Designing an antibody against a GatB/YqeY domain-containing protein

The target, a bacterial GatB/YqeY domain-containing protein: MIFDDLKKANIEAMKAHDQNARGVYSVLINKCMLKSVELKTQNASLTDGDTLVLINKTIKELDEEYETYKKAGREEQASVIAYQKGLLEKYLPKLMSEEEIESEITKLDDKSLKNVMIHFKTNFQGKCDMKLVSQVAKKFN

The starting antibody Fv, numbered sequentially along each chain: VH: QVQLQESGPGLVKPSETLSLTCTVSGSSLSSYLWHWVRQPPGKGLEGLGVIFIIGSTKYNSALMSRVTISKDNSKSQVSLKMSSLTAADTAVYYCARSHIDGREDVWGQGTTVTVSS VL: DIQMTQSPSSLSASLGDRVTISCSASQGISNYLNWYQQKPDGTVKLLIYYASRLQSGVPSRFSGSGSGTDYTLTISSLQPEDIATYYCQQSFRSPLTFGGGTKLEIK

Predicted starting complex, target first:
């Protein structure tokens, strides 16, 4: 599970005295633990999909913090944020290329934009950029 | 108008864990960074660490194995935990609010912690 | 960690004197240098941030200057209420580090 891999990475960051890595892994581990408690009240367990949602949310927060430090001229702090973002990006699945998206659309009988968007949202959730899917789908319409 | 108030035990035994709480009024936690700083008797100020806006932390390298900083936005509280206490940890402990531009503009009054058998 | 060296460690001056306190960093800190006043009761107050910017509510007799590794706090005309210990502190890189302090006494 990705959550277990994050816990292992945090332990390795502790051993390496990498406080910047420990800092961001700890934030994400805490988010995952809170989500797990929430899911338990619904008789559900944390999945890799849940963890990926939390990773993407944390990356978005890091992007916002990065821009804030850049605007304030805090280049050293911004570079730490970029490092932390890079650590989390390693856990994201490789997103489908334009060519891979085009190949999947080509397999569909109904290539309408509506059907393409539903198909990718249903079958490729978290594996594709829906903006890119939309852009590629326009080639078939 | 912004006030920071440290609280916790005044006397702690060696080898135990220190727990301090900084209660913040008149300010949100989520838009600022929060620091813990201490001052041993007759000595200067020593930064312990910082908690960033997203909740990540960075600590004084000499103390990083023993220090944990956390925050609870719903309680408006920033916390310090320090394990494996010795007499050398006897100090006044302060919390401070920091802006992203790098100024610590509001400090608490400080709370005295004595580590003794 | 960035080491901060502050001088003098103590200073005695007369009312109305111009007082200068020096602070040196072990590396360049790009003007991310703050000055604090600690009163005898232990209260800490920000005076100067970003090397030369005066914090709101601080008297104009306080000023800061410098760049790179070398910074200065100046009190243009010493007042009785300025009895305190003064600290420089870098905010360039976490963790924050402080100078050793300058205890200011009035003759």
């Amino acid at each position: 599970m990705i959550f277990d891999d994050l816990k292992k990475a945090n332990i390795e960051a502790m051993k390496a005295h990498d406080q910047n890595a420990r800092g961001v892994y700890s934030v994400l581990i805490n988010k995952c633990m809170l989500k797990s408690v929430e899911l338990k009240t619904q008789n559900a367990s944390l999945t890799d999909g849940d963890t990926l949602v939390l990773i993407n949310k944390t990356i978005k927060e890091l992007d916002e913090e990065y821009e804030t430090y850049k605007k304030a001229g805090r280049e050293e702090q911004a570079s730490v944020i970029a490092y932390q973002k890079g650590l989390l990006e390693k856990y994201l699945p490789k997103l489908m290329s334009e060519e891979e998206i085009e190949s999947e659309i080509t397999k569909l009988d109904d290539k309408s934009l509506k059907n393409v968007m539903i198909h990718f949202k249903t079958n490729f959730q978290g594996k594709c950029d829906m903006k890119l899917v939309s852009q590629v789908a326009k080639k078939f319409n | 108008q912004v006030q920071l108030q440290e609280s916790g035990p005044g006397l702690v035994k060696p080898s135990e864990t220190l727990s301090l709480t900084c209660t913040v009024s008149g300010s949100s936690l989520s838009s600022y960074l929060w620091h813990w700083v201490r001052q041993p008797p007759g000595k200067g100020l020593e930064g312990l660490g910082v908690i960033f806006i997203i909740g990540s932390t960075k600590y004084n390298s000499a103390l990083m194995s023993r220090v944990t900083i956390s925050k609870d936005n719903s309680k408006s509280q920033v916390s310090l935990k320090m394990s494996s206490l010795t007499a050398a940890d006897t100090a006044v402990y302060y919390c401070a609010r920091s802006h992203i531009d790098g100024r610590e503009d509001v400090w608490g009054q400080g709370t005295t912690v004595t580590v003794s058998s | 960690d960035i080491q901060m060296t502050q001088s003098p460690s103590s200073l005695s001056a007369s009312l109305g004197d111009r007082v200068t306190i020096s602070c040196s960093a072990s590396q360049g800190i790009s003007n991310y240098l703050n000055w604090y006043q600690q009163k005898p009761d232990g209260t800490v107050k920000l005076l100067i941030y970003y090397a030369s910017r005066l914090q709101s509510g601080v008297p104009s007799r306080f000023s800061g200057s410098g760049s790179g590794t070398d910074y200065t706090l100046t009190i243009s005309s010493l007042q009785p209420e300025d009895i305190a210990t003064y600290y420089c502190q870098q905010s360039f890189r976490s963790p924050l580090t402080f100078g050793g302090g300058t205890k200011l006494e009035i003759k």

All structures and outcomes here are computed predictions, not measurements.

Step 1. Problem: What happens when heavy-chain isoleucine 100, in CDR-H3, is mutated to leucine? Solution: Predicted affinity falls sharply. Ile100 packs against target Thr68, Tyr69 and Ala72, and its backbone hydrogen-bonds to target Arg74. With leucine, no reliable complex emerges. Both are equally large and hydrophobic, so isoleucine's branching next to the backbone probably matters. The starting design remains the running best.

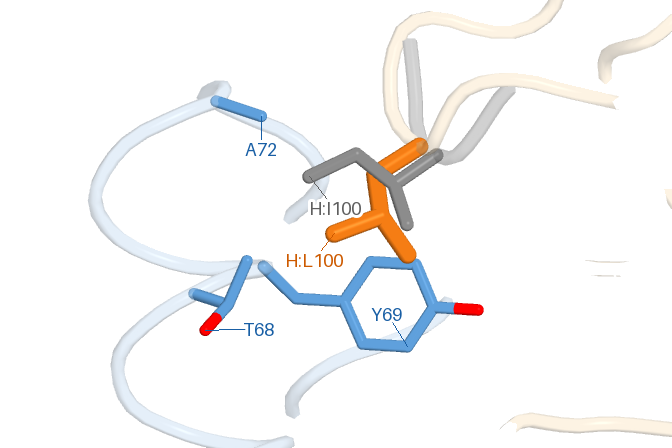
Heavy-chain isoleucine 100 (gray) to leucine (orange), with target Thr68, Tyr69 and Ala72 in blue. Dashes in these pictures mark polar contacts in a single prediction; the text follows the consensus of the predictions, so the two can differ.

Step 2. Problem: How does heavy-chain glycine 102 to arginine, in the same loop, fare? Solution: Predicted affinity is far lower. Gly102 only grazes target Arg74, and the mutant has no dependable placement. A long side chain may crowd this spot or restrict the loop. Glycine stays.

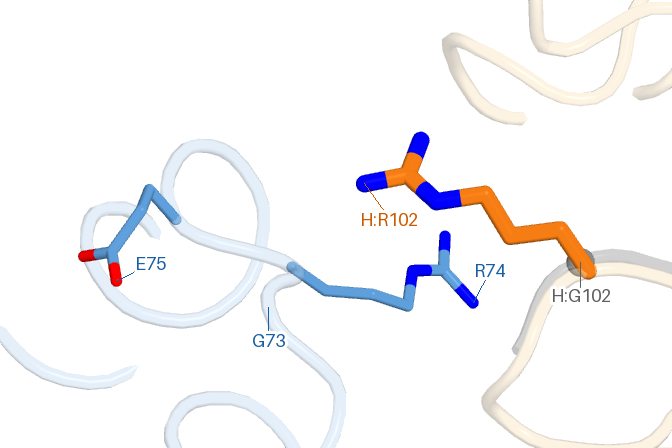
Heavy-chain glycine 102 to arginine, with target Gly73, Arg74 and Glu75.

Step 3. Problem: What about heavy-chain glycine 55 to methionine, in CDR-H2? Solution: Predicted affinity falls steeply. Gly55 brushes target Val27, a plausible hydrophobic partner, yet methionine leaves the binding position uncertain. The loop may need a backbone shape that glycine adopts most easily, and the mutation is dropped.

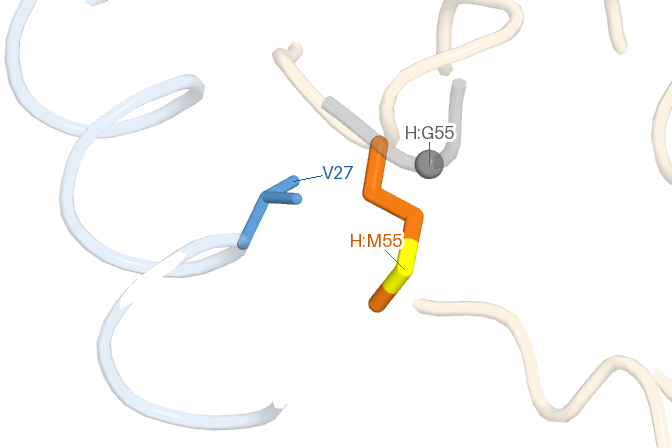
Heavy-chain glycine 55 to methionine, with target Val27.

Step 4. Problem: What follows from heavy-chain phenylalanine 52 to leucine, also in CDR-H2? Solution: The result is much lower predicted affinity. Phe52 lightly touches target Glu65, Tyr69 and Gln77, while leucine yields no convincing complex. Such faint contacts hardly explain the loss, though the ring may support the loop's shape. Phenylalanine stays.

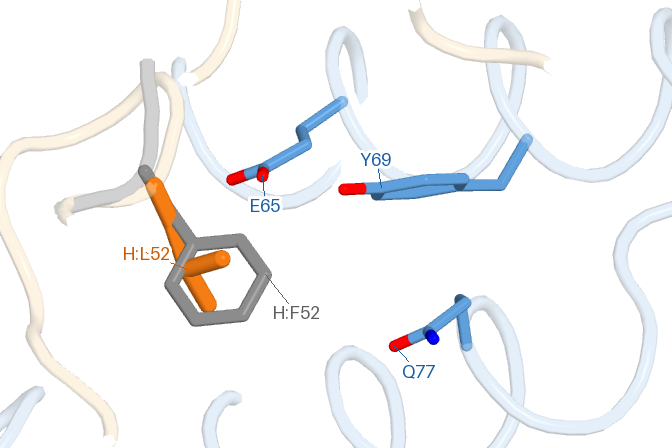
Heavy-chain phenylalanine 52 to leucine, with target Glu65, Tyr69 and Gln77.

Step 5. Problem: Does heavy-chain tyrosine 59 to arginine, further along CDR-H2, change anything? Solution: Predicted affinity falls a long way. Tyr59 hydrogen-bonds to target Gln19 through its backbone, which arginine could also do, but the mutant cannot be placed reliably. Perhaps the ring holds that backbone in position. The running best is unchanged.

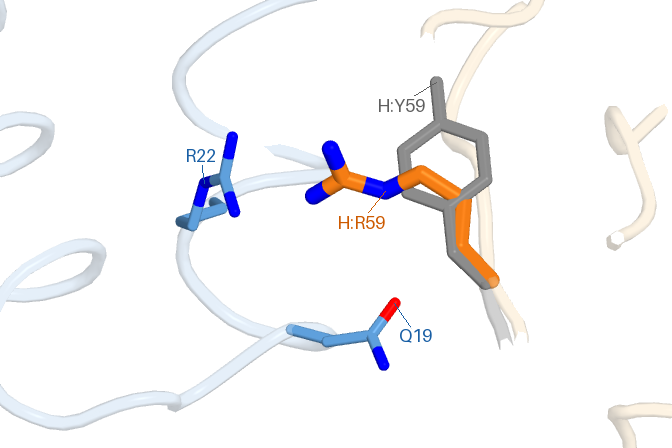
Heavy-chain tyrosine 59 to arginine, overlaid on the earlier pose, with target Gln19 and Arg22.

Step 6. Problem: What does light-chain tyrosine 32 to tryptophan do in CDR-L1? Solution: Predicted affinity rises. Tyr32 hydrogen-bonds to the backbone of target Gly73 and packs against target Arg74. Tryptophan loses the bond but keeps the packing, and its broader ring may suit arginine's flat, charged group better. This becomes the running best.

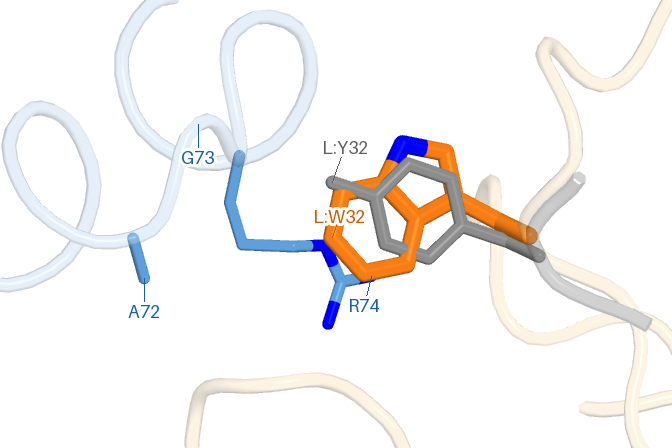
Light-chain tyrosine 32 to tryptophan, with target Ala72, Gly73 and Arg74.

Step 7. Problem: How does light-chain phenylalanine 92 to methionine, in CDR-L3, compare? Solution: Predicted affinity is about the same. Both residues rest against target Glu76, suggesting that this contact needs nonpolar bulk but not necessarily a ring. The running best keeps phenylalanine.

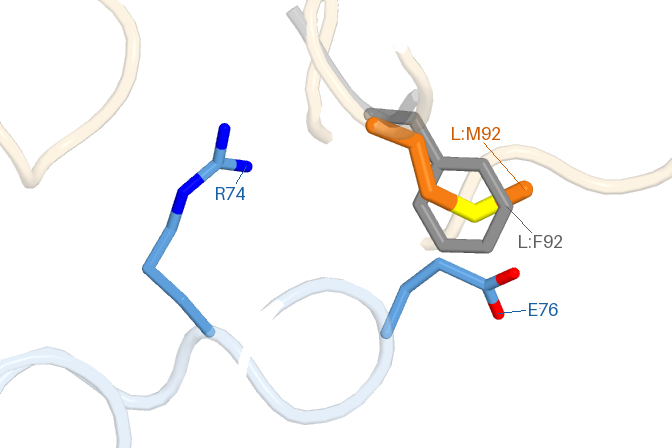
Light-chain phenylalanine 92 to methionine, with target Arg74 and Glu76.

Step 8. Problem: What comes of heavy-chain glycine 55 to lysine? Solution: Predicted affinity is much lower. Lysine skims target Val27 just as glycine does, so the contacts offer no explanation. With both a nonpolar and a charged replacement faring badly, the loop probably depends on glycine's small size or flexibility. Gly55 remains.

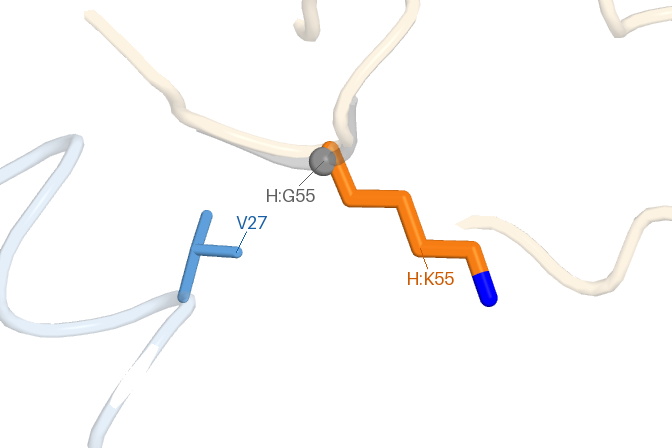
Heavy-chain glycine 55 to lysine, with target Val27.

Step 9. Problem: And heavy-chain isoleucine 100 to valine? Solution: Predicted affinity is higher. Like isoleucine in the running best, valine packs against target Thr68 and Tyr69 and bonds through its backbone to target Arg74. Light-chain Trp32 now also reaches target Gly73. Valine keeps the branching that leucine lacks, and being smaller may let the antibody settle closer. Val100 is carried forward alongside Trp32.

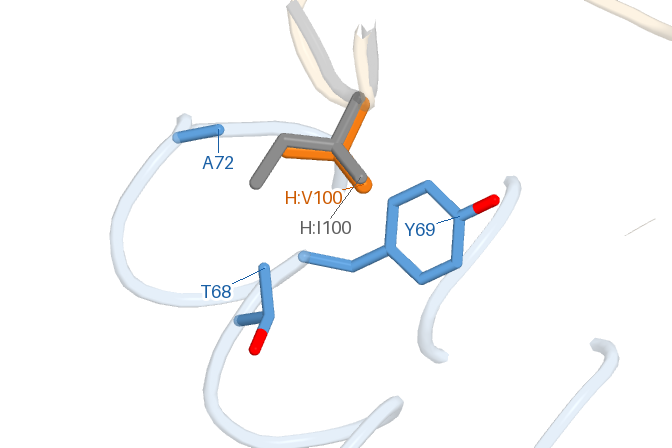
Heavy-chain isoleucine 100 to valine, with target Thr68, Tyr69 and Ala72.

Step 10. Problem: With heavy-chain Val100 in place, what does light-chain tryptophan 32 to tyrosine do? Solution: Predicted affinity falls. Tyrosine restores the hydrogen bond to the backbone of target Gly73 and still meets target Arg74, but loses tryptophan's packing on Gly73. Broad ring contact again seems worth more than that bond, and Trp32 is kept.

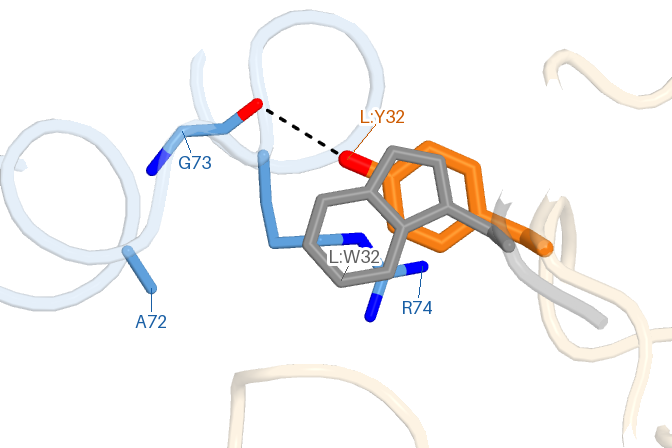
Light-chain tryptophan 32 to tyrosine, with target Ala72, Gly73 and Arg74.

Step 11. Problem: What is the effect of heavy-chain glycine 102 to tyrosine? Solution: There is a large fall in predicted affinity. Glycine's glancing contact with target Arg74 gives way to no trustworthy arrangement. Tyrosine is neutral, so bulk or lost flexibility explains both mutations here better than charge does. Gly102 is retained.

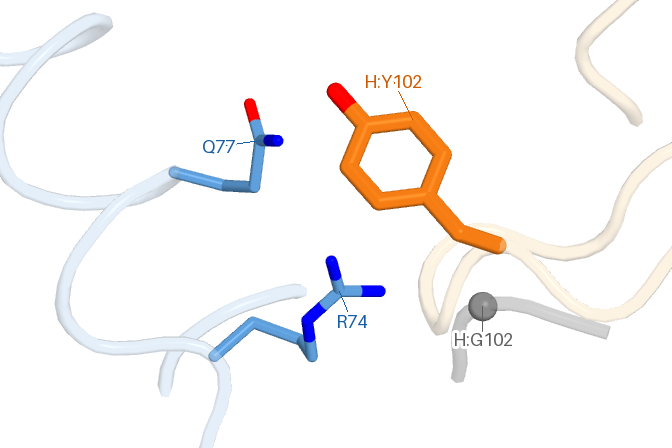
Heavy-chain glycine 102 to tyrosine, overlaid on the earlier pose, with target Arg74 and Gln77.

Step 12. Problem: Where does heavy-chain valine 100 to aspartate lead? Solution: Predicted affinity ends up far lower. Valine lies against target Thr68 and Tyr69, whereas aspartate gives no reliable complex. It lacks valine's branching next to the backbone, and burying its charge is probably costly even with target Arg74 nearby. Valine stays.

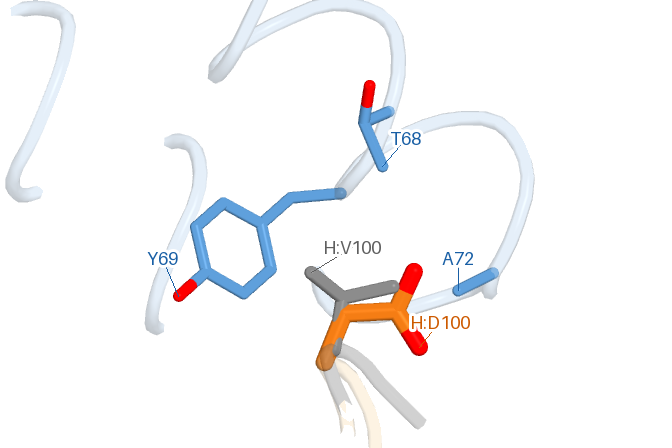
Heavy-chain valine 100 to aspartate, overlaid on the earlier pose, with target Thr68, Tyr69 and Ala72.

Step 13. Problem: How does heavy-chain lysine 58 to phenylalanine, in CDR-H2, turn out? Solution: Predicted affinity rises. Lysine packs against target Gln19 alone, while phenylalanine covers target Asn20 too. Although polar, these residues have flat amide groups that a ring can lie against, which may explain the gain. Phe58 joins the running best.

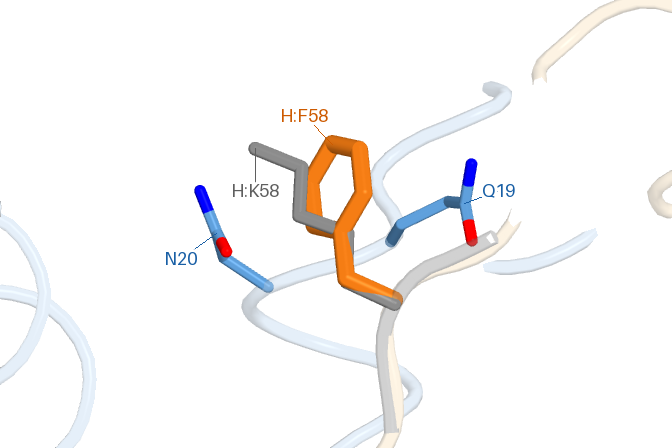
Heavy-chain lysine 58 to phenylalanine, with target Gln19 and Asn20.

Step 14. Problem: What if the mutation is heavy-chain phenylalanine 52 to isoleucine? Solution: Predicted affinity is lower. Position 52 trades packing on target Gln77 for target Glu65. Heavy-chain Ile53 and Ile54 gain backbone hydrogen bonds to Glu65, and Ile53 also packs against it, but heavy-chain Phe58 loses target Gln19. The loop appears to shift without its ring, and the new contacts apparently do not compensate. Phe52 stays.

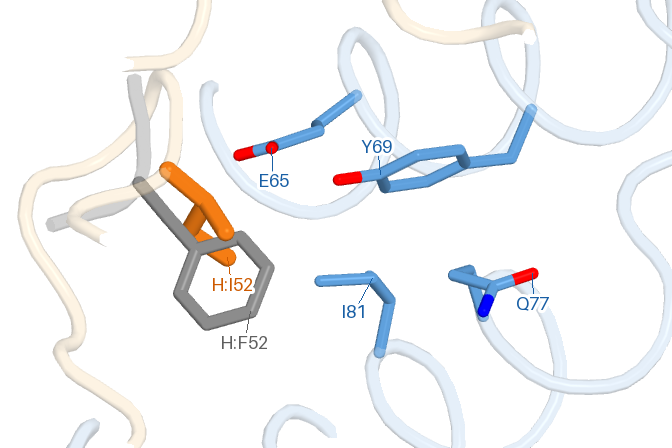
Heavy-chain phenylalanine 52 to isoleucine, with target Glu65, Tyr69, Gln77 and Ile81.

Step 15. Problem: What does heavy-chain phenylalanine 58 to glutamine bring? Solution: Predicted affinity falls. Glutamine hydrogen-bonds to target Asn20 but gives up the packing on both Gln19 and Asn20. As with lysine, a flexible polar side chain seems to serve less well than a ring. Phenylalanine is kept.

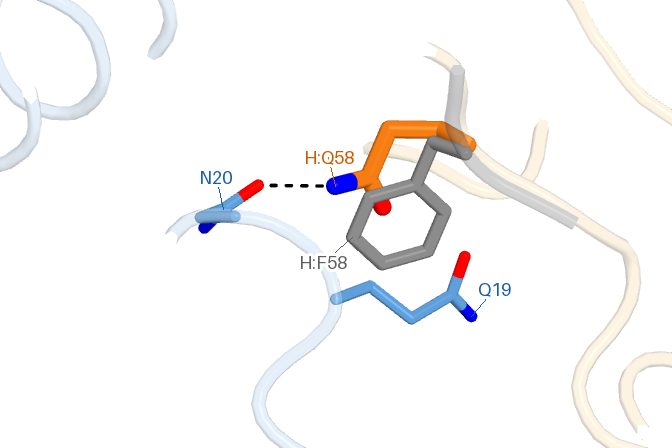
Heavy-chain phenylalanine 58 to glutamine, with target Gln19 and Asn20.

The best design overall comes from step 13, combining light-chain tyrosine 32 to tryptophan, heavy-chain isoleucine 100 to valine and heavy-chain lysine 58 to phenylalanine. Its interface is confidently modelled, and its predicted affinity is far higher than at the start.

Its sequence: VH: QVQLQESGPGLVKPSETLSLTCTVSGSSLSSYLWHWVRQPPGKGLEGLGVIFIIGSTFYNSALMSRVTISKDNSKSQVSLKMSSLTAADTAVYYCARSHVDGREDVWGQGTTVTVSS VL: DIQMTQSPSSLSASLGDRVTISCSASQGISNWLNWYQQKPDGTVKLLIYYASRLQSGVPSRFSGSGSGTDYTLTISSLQPEDIATYYCQQSFRSPLTFGGGTKLEIK

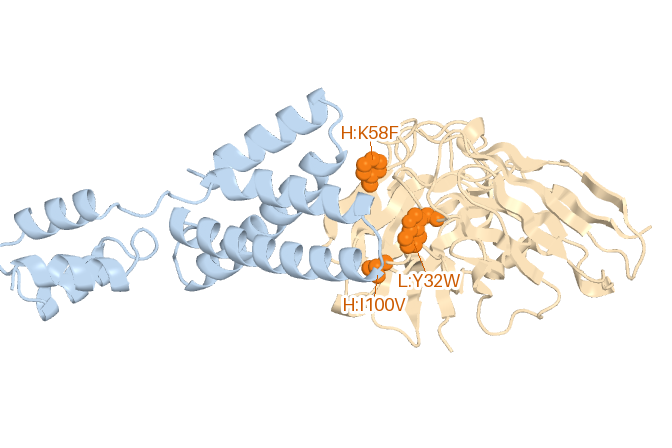
The whole final complex, with the target pale blue, the antibody pale orange and the mutated side chains as orange spheres.

What does this target want? Around target Thr68, Tyr69, Gly73 and Arg74, the predictions favor small, branched, hydrophobic valine at heavy-chain 100 and a broad tryptophan ring at light-chain 32. The backbones of heavy-chain Val100 and light-chain Ser91 hydrogen-bond to Arg74. Target Glu76 forms a salt bridge with light-chain Arg93 and accepts phenylalanine or methionine at light-chain 92.

Around target Gln19 and Asn20, the predictions favor aromatic residues at heavy-chain 58 and 59, with heavy-chain Met64 adding packing. Heavy-chain Phe52, against target Gln77, is best left aromatic, while heavy-chain Ile54 and Ser56 rest on target Leu62 and Gly23. The predictions argue against replacing heavy-chain Gly55 or Gly102 with large side chains, putting leucine or aspartate at heavy-chain 100, and trading ring packing for a hydrogen bond at light-chain 32 or heavy-chain 58.